The target is a PadR-like family transcriptional regulator from Bacillota.

Target sequence: MDAQIKKGVIDMCILHIISKQDMYGYDVMKQMGALFPEVNDSTFYVILRRLNKEKLTEVYWGKDSNGPPRKYYHITEAGKNALVEDIDNWRKLIDIVSSIGI

Starting binder: YEEDEEIERVLKNENPDSVDDMPKRIDGESDDKQAVAMYALELKYLQKKRKKGIKASPEERRILRAYIKYYKAVLAARQ

The predicted pose of the binder on its target:
Amino acid sequence: MDAQIKKGVIDMCILHIISKQDMYGYDVMKQMGALFPEVNDSTFYVILRRLNKEKLTEVYWGKDSNGPPRKYYHITEAGKNALVEDIDNWRKLIDIVSSIGI
Amino acid sequence: YEEDEEIERVLKNENPDSVDDMPKRIDGESDDKQAVAMYALELKYLQKKRKKGIKASPEERRILRAYIKYYKAVLAARQ
Repeated sequence: MDAQIKKGVIDMCILHIISKQDMYGYDVMKQMGALFPEVNDSTFYVILRRLNKEKLTEVYWGKDSNGPPRKYYHITEAGKNALVEDIDNWRKLIDIVSSIGI
Repeated sequence: YEEDEEIERVLKNENPDSVDDMPKRIDGESDDKQAVAMYALELKYLQKKRKKGIKASPEERRILRAYIKYYKAVLAARQ
């Protein structure tokens, strides 16, 4: 799969997963690794940090009685808006391709 | 002082443990293994930033100190 196409899809998948519920970073890596086993975990982590830098997610630290705090990701309103737009564009692309028999 | 030197050693990748090997030292699926895996990813990210001349932020350094302390405790408990 072309890296440029996969990159946009991965962003959308990560935002979608987080939009359903706040996520511990490890659980995001695990789910994404199952979907894209050929993609390195460090790639997903870089994307998570970029989405936060772009204000599409917020990070907070969950309390853990026995270990270091867990980093949780919460989707922002900007992130929800970006996700809706990404899904709409993805669905339009599918419709276009389907219109010629793919 | 001493913590600052350890952070710099870790960021220079002068740690005896390879970043990729750190979670492999933890048997099974556990909270400790998950935490060490996330520490390894954070450390790898900060090492790449350092190579580009970008310093870890004060917040990133504080979190790194907590991970270093935690990782040492996990290893000591398993020896």

Every structure and every change in binding here is computed, not measured.

## Variant 1: position 29

Swapped into the starting binder, our first baseline, leucine in place of Glu29 is predicted to impair binding severely. This loop glutamate hydrogen-bonds to target Tyr26, which a leucine side chain cannot do. That loss is the likely cause, though the variant cannot be placed reliably on the target.

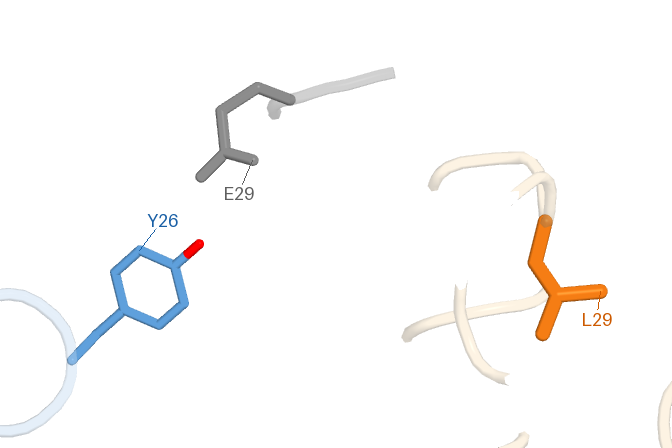
Leucine (orange) in place of Glu29 (gray), overlaid on the earlier pose, with target Tyr26 (blue). These views use one predicted model apiece and draw its polar contacts as dashes; the text follows the consensus of the predictions, so the two can differ.

## Variant 2: position 63

With glutamate in place of Ile63, the binder ends up with far better predicted binding. The new side chain in helix 4 still rests against target Trp61 and adds salt bridges to target Arg49 and Lys71, so an acid appears to suit this basic patch. This becomes the baseline.

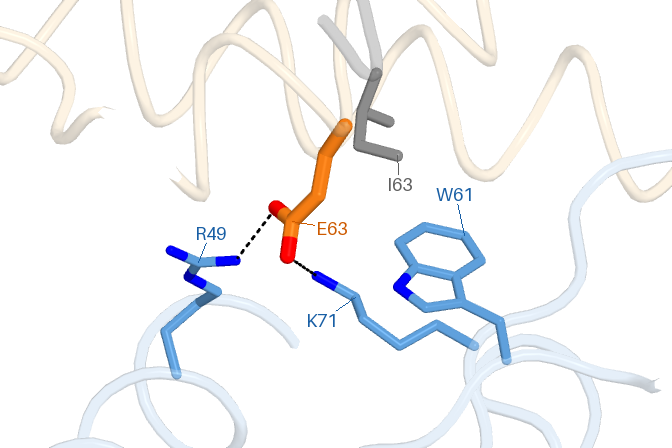
Glutamate in place of Ile63, with target Arg49, Trp61 and Lys71.

## Variant 3: position 73

We can expect lysine in place of Ala73 to make binding neither stronger nor weaker. The helix 4 alanine has no consistent contact, and lysine only grazes target Asn66. The baseline stays.

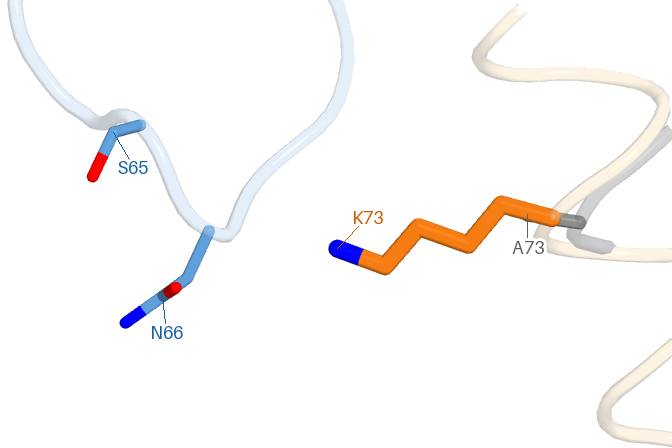
Lysine in place of Ala73, with target Ser65 and Asn66.

## Variant 4: positions 1, 23 and 66

Next come serine in place of Tyr1, tyrosine in place of Pro23 and leucine in place of Ala66, and the prediction is much weaker binding. Position 1 stays off the interface, Tyr23 gains contact with target Tyr26 and Asp41, and Leu66 meets target Trp61. The binder shifts, losing its Leu41 contacts with target Asp41 and Ser42 and its Glu42 salt bridge to target Lys71. No single edit can be blamed, and the set is dropped.

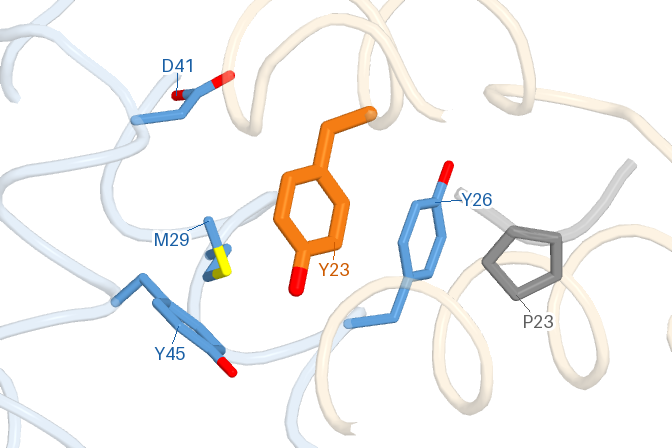
Tyrosine in place of Pro23, with the old binder overlaid on the new pose beside target Tyr26, Met29, Asp41 and Tyr45.

## Variant 5: position 38

Put into the baseline, arginine in place of Met38 sharply impairs modelled binding. From helix 3, methionine nestles against target Tyr24, Gly25, Tyr26 and Tyr45. With arginine no dependable pose emerges, plausibly because this aromatic pocket accommodates a charge poorly. Methionine stays.

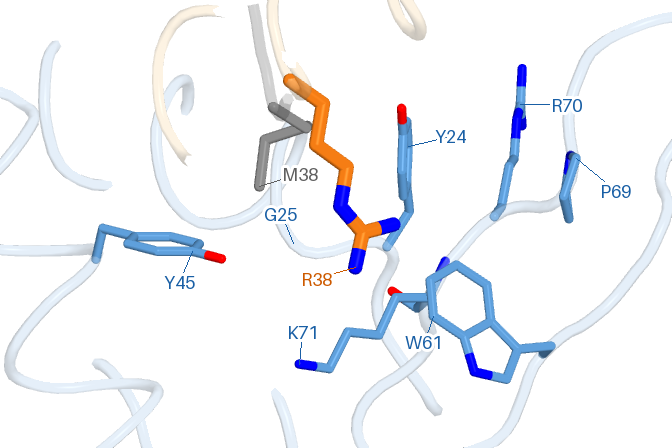
Arginine in place of Met38, with target residues including Tyr24, Gly25 and Tyr45.

## Variant 6: positions 27, 66 and 73

With glycine in place of Asp27, leucine in place of Ala66 and lysine in place of Ala73, the binder is predicted to bind better. Loop position 27 stays off the target, and Lys73 skims target Asn66. In helix 4, Leu66 lies against target Trp61, whereas alanine only brushed target Pro69. That nonpolar contact may outweigh the loss of binder Glu42's salt bridge to target Lys71, but leucine's contribution is not isolated. All three edits enter the baseline.

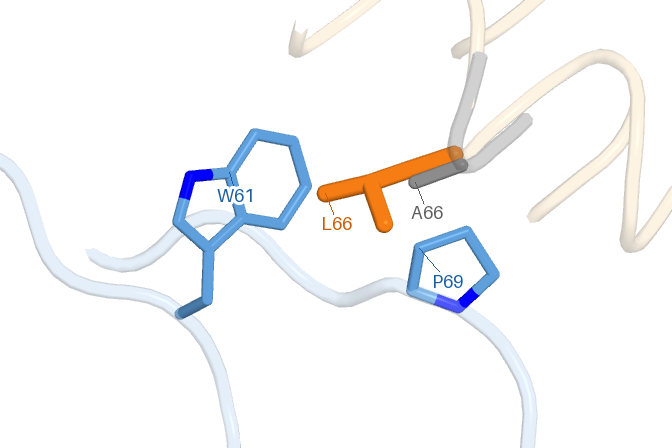
Leucine in place of Ala66, with target Trp61 and Pro69.

## Variant 7: position 66

There is reason to expect that phenylalanine in place of Leu66 weakens binding. The ring still meets target Trp61, but contacts rearrange elsewhere: binder Leu41 leaves target Met29, and binder Tyr45 leaves target Val46. The extra bulk may disturb the seating of helix 3. Leucine stays.

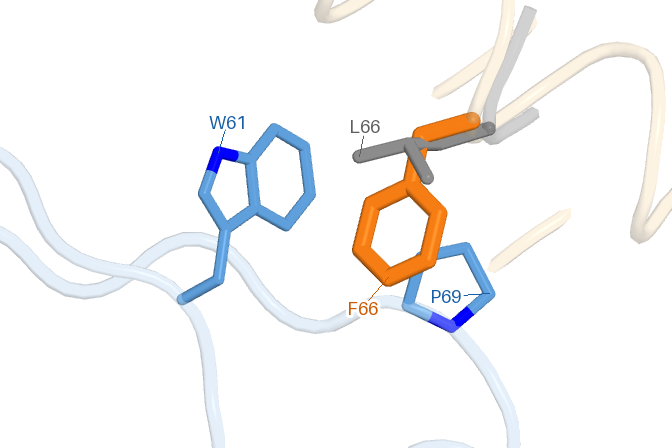
Phenylalanine in place of Leu66, with target Trp61 and Pro69.

## Variant 8: positions 25, 34 and 63

For glutamate in place of Arg25, lysine in place of Gln34 and isoleucine in place of Glu63, the predicted call is reduced binding. Position 25, in helix 2, loses a salt bridge to target Asp41 and a hydrogen bond to the target's Val39 backbone. Position 63 loses both its salt bridges, while position 34 keeps its packing. The lost charge pairs probably matter, though their effects cannot be separated. The baseline stands.

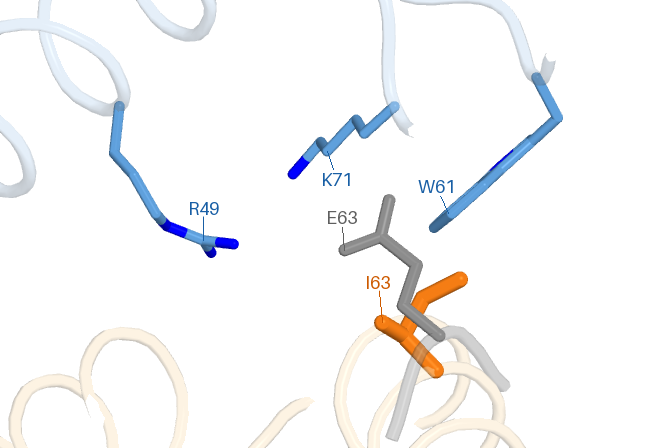
Isoleucine in place of Glu63, with target Arg49, Trp61 and Lys71.

## Variant 9: position 23

Swapped into the baseline, tyrosine in place of Pro23 boosts predicted binding. The helix 2 proline has no lasting contact and tyrosine merely brushes target Tyr26, so the contacts hardly explain the gain. The edit is carried forward. Tyr23 and Leu66 also appear together in variant 4, suggesting that the rest of the sequence matters.

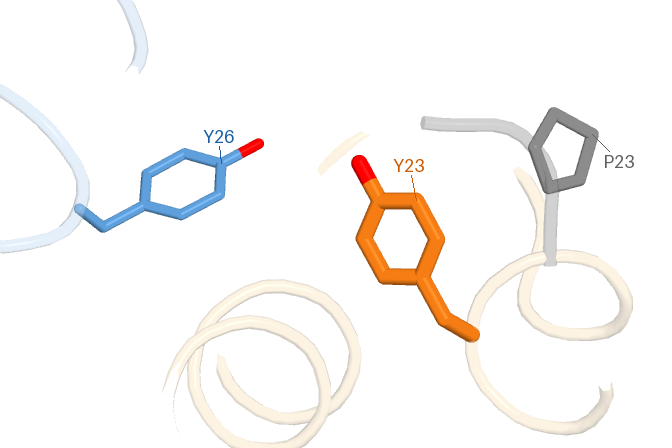
Tyrosine in place of Pro23, with the old binder overlaid on the new pose beside target Tyr26.

## Variant 10: positions 34, 70 and 73

With lysine in place of Gln34, phenylalanine in place of Tyr70 and arginine in place of Lys73, computed binding ends up about as before. Lys34 keeps the packing on target Tyr24 and Tyr26. In helix 4, Phe70 retains target Pro68 and Pro69 but loses Gly67, while Arg73 hydrogen-bonds to the target backbone at Asn66 and Gly67. The effects may be small or may cancel, and none is kept.

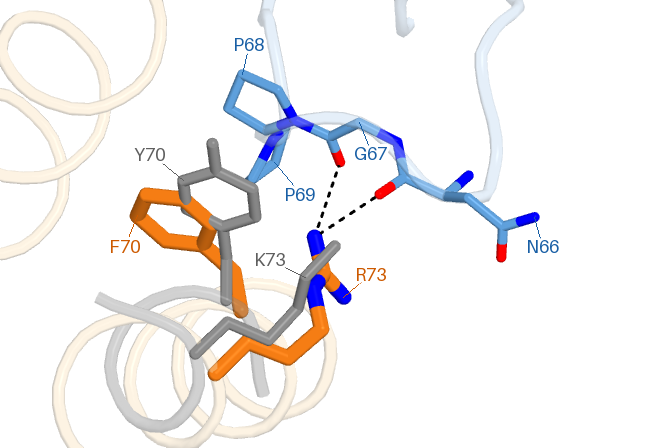
Phenylalanine in place of Tyr70 and arginine in place of Lys73, with target Asn66 through Pro69.

## Variant 11: position 34

Alanine in place of Gln34 is expected to make binding weaker. Both residues reach target Tyr24 and Tyr26 from helix 3, but a methyl group presumably covers less of those rings. Glutamine stays.

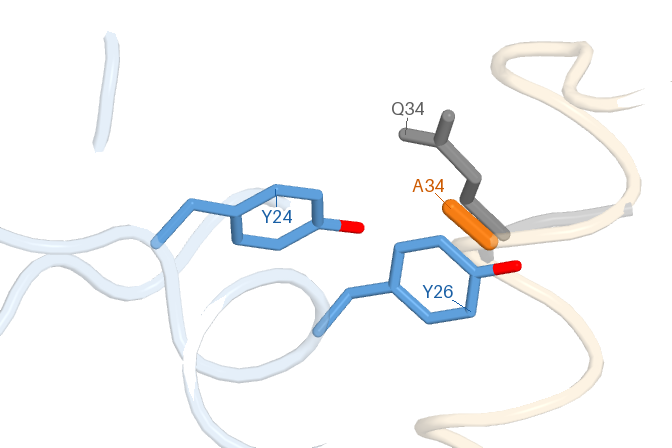
Alanine in place of Gln34, with target Tyr24 and Tyr26.

## Variant 12: positions 34, 36 and 41

Now take isoleucine in place of Gln34, isoleucine in place of Val36 and phenylalanine in place of Leu41: predicted binding falls steeply. Ile34 keeps its partners, position 36 stays off the target, and Phe41 adds target Ser42 to leucine's contacts. However, binder Ala37 loses target Tyr26, and binder Met38 slips from target Tyr24 and Gly25 toward Met29. Together these helix 3 edits may crowd the fit, and they are dropped.

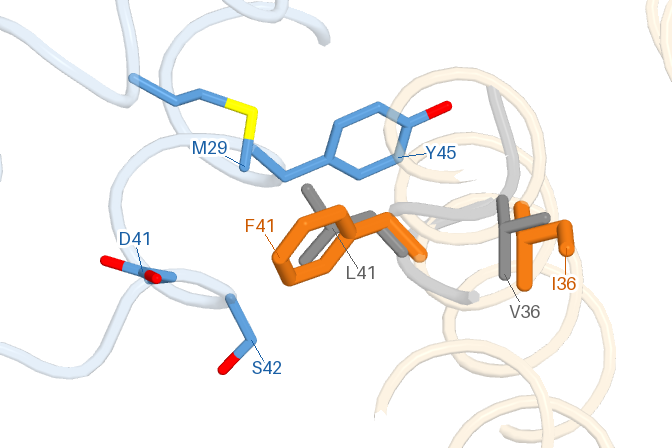
Phenylalanine in place of Leu41 and isoleucine in place of Val36, with target Met29, Asp41, Ser42 and Tyr45.

## Variant 13: position 38

Introduced into the baseline, glutamate in place of Met38 greatly impairs predicted binding. It gains a hydrogen bond to the target's Tyr26 backbone but gives up target Gly25 and Tyr45. Since both charges fare badly here, the pocket seems to prefer a nonpolar occupant. Methionine remains.

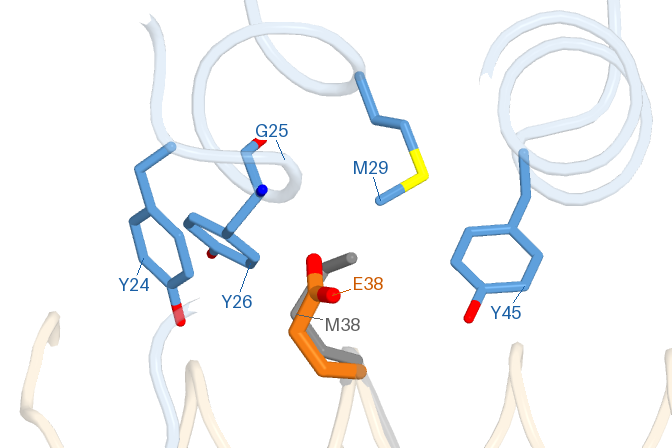
Glutamate in place of Met38, with target Tyr24, Gly25, Tyr26, Met29 and Tyr45.

## Variant 14: position 67

As for leucine in place of Tyr67, the binder is modelled to bind about as well as before. The helix 4 tyrosine lies against target Trp61 and Pro69, while leucine scarcely reaches Pro69, so the ring's packing appears dispensable. The baseline is unchanged.

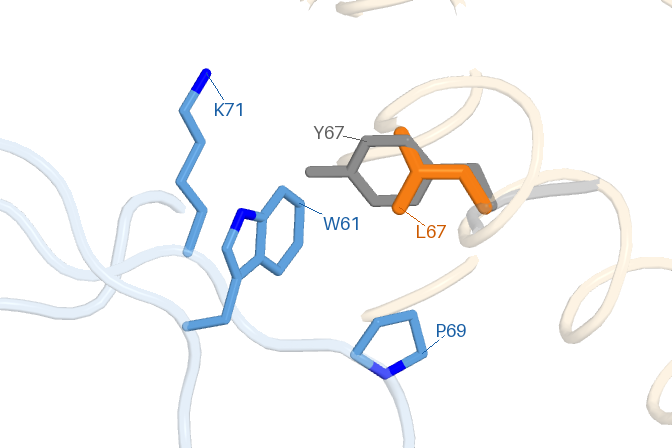
Leucine in place of Tyr67, with target Trp61, Pro69 and Lys71.

## Variant 15: position 45

We can expect aspartate in place of the binder's Tyr45 to weaken binding. This helix 3 ring spans target Tyr45, Val46 and Arg49. Aspartate forms a salt bridge with that arginine but loses the valine, and binder Lys49 now sits near the like-charged Arg49. The new bridge apparently cannot cover these costs, and tyrosine stays.

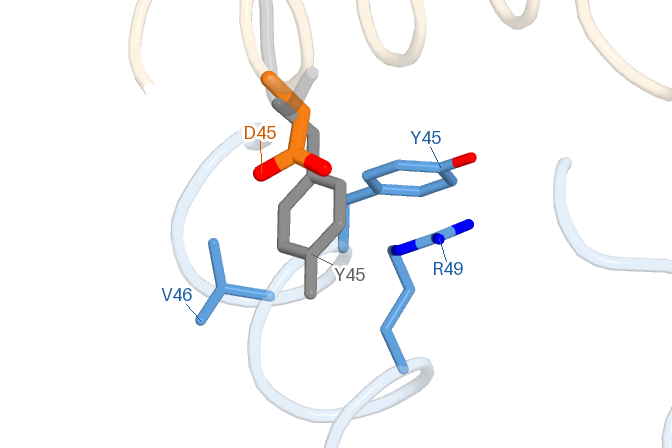
Aspartate in place of binder Tyr45, with target Tyr45, Val46 and Arg49.

## Variant 16: position 29

For tryptophan in place of Glu29, the prediction is greatly reduced binding. The hydrogen bond to target Tyr26 disappears, and the indole finds no stable partner on the target. As with leucine, losing the polar contact is the likely cause. Glutamate remains.

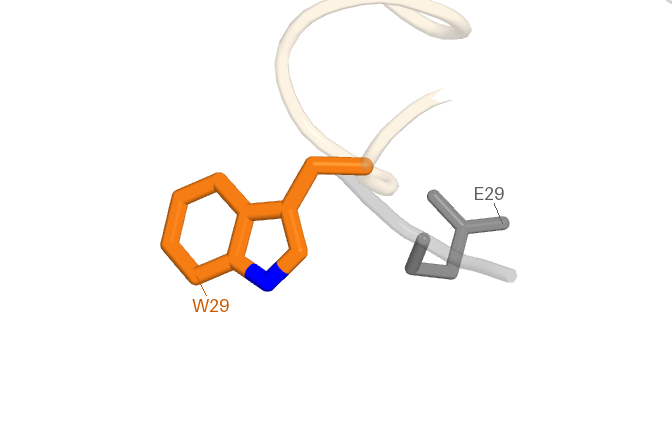
Tryptophan in place of Glu29, with the old binder overlaid on the new pose and no target residue near enough to draw.

## Variant 17: position 41

Swapped into the baseline, lysine in place of Leu41 impairs computed binding. It keeps target Met29, Asp41 and Tyr45 and adds Ser42, but forms no salt bridge with the aspartate, and binder Glu63 loses its bridge to target Arg49. A charge probably fits this partly nonpolar site poorly. Leucine stays.

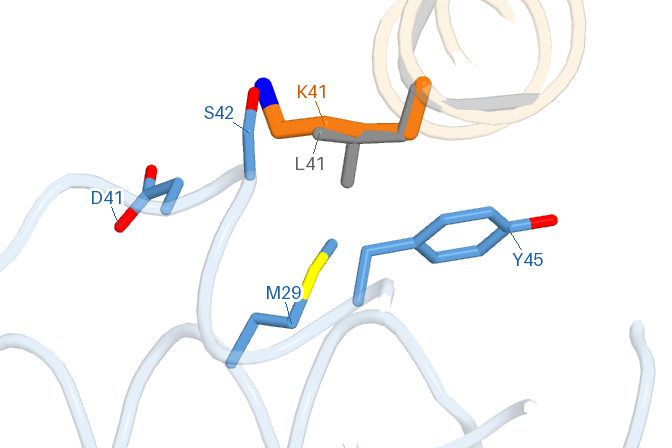
Lysine in place of Leu41, with target Met29, Asp41, Ser42 and Tyr45.

## What the target wants

The best design is variant 9, which differs from the start by Tyr23, Gly27, Glu63, Leu66 and Lys73. Its interface is confidently modelled, and its predicted binding is far better than the start's.

Final binder: YEEDEEIERVLKNENPDSVDDMYKRIGGESDDKQAVAMYALELKYLQKKRKKGIKASPEERRELRLYIKYYKKVLAARQ

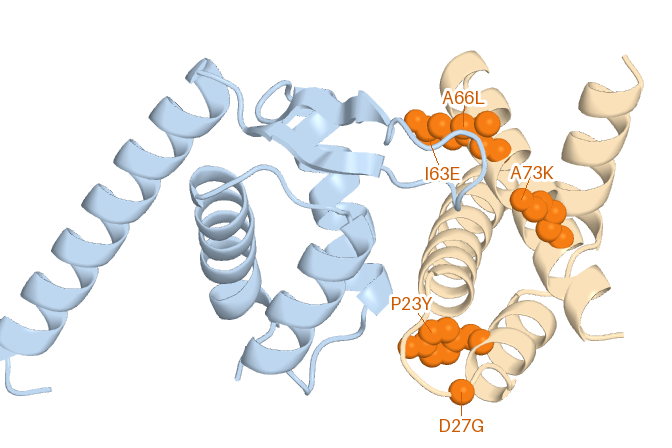
The final complex, with the target pale blue, the binder pale orange and side chains that differ from the start as orange spheres.

The predictions favor a core on binder helix 3: nonpolar Met38 among the target's tyrosines, Leu41 against target Met29, aromatic Tyr45 over target Val46 and Arg49, and something longer than alanine at position 34. Beside this core, they favor loop Glu29 as a hydrogen-bond partner for target Tyr26.

On helix 4, the clearest preference is for Glu63, pairing with target Arg49 and Lys71, while leucine at 66 does better than phenylalanine beside target Trp61. Binder Tyr23 helps in the final background for unclear reasons, and positions 67 and 73 look tolerant.

The predictions argue against a charge at binder position 38, lysine at 41, aspartate at 45 and hydrophobic replacements at 29. An added polar contact does not seem to repay lost packing in the core.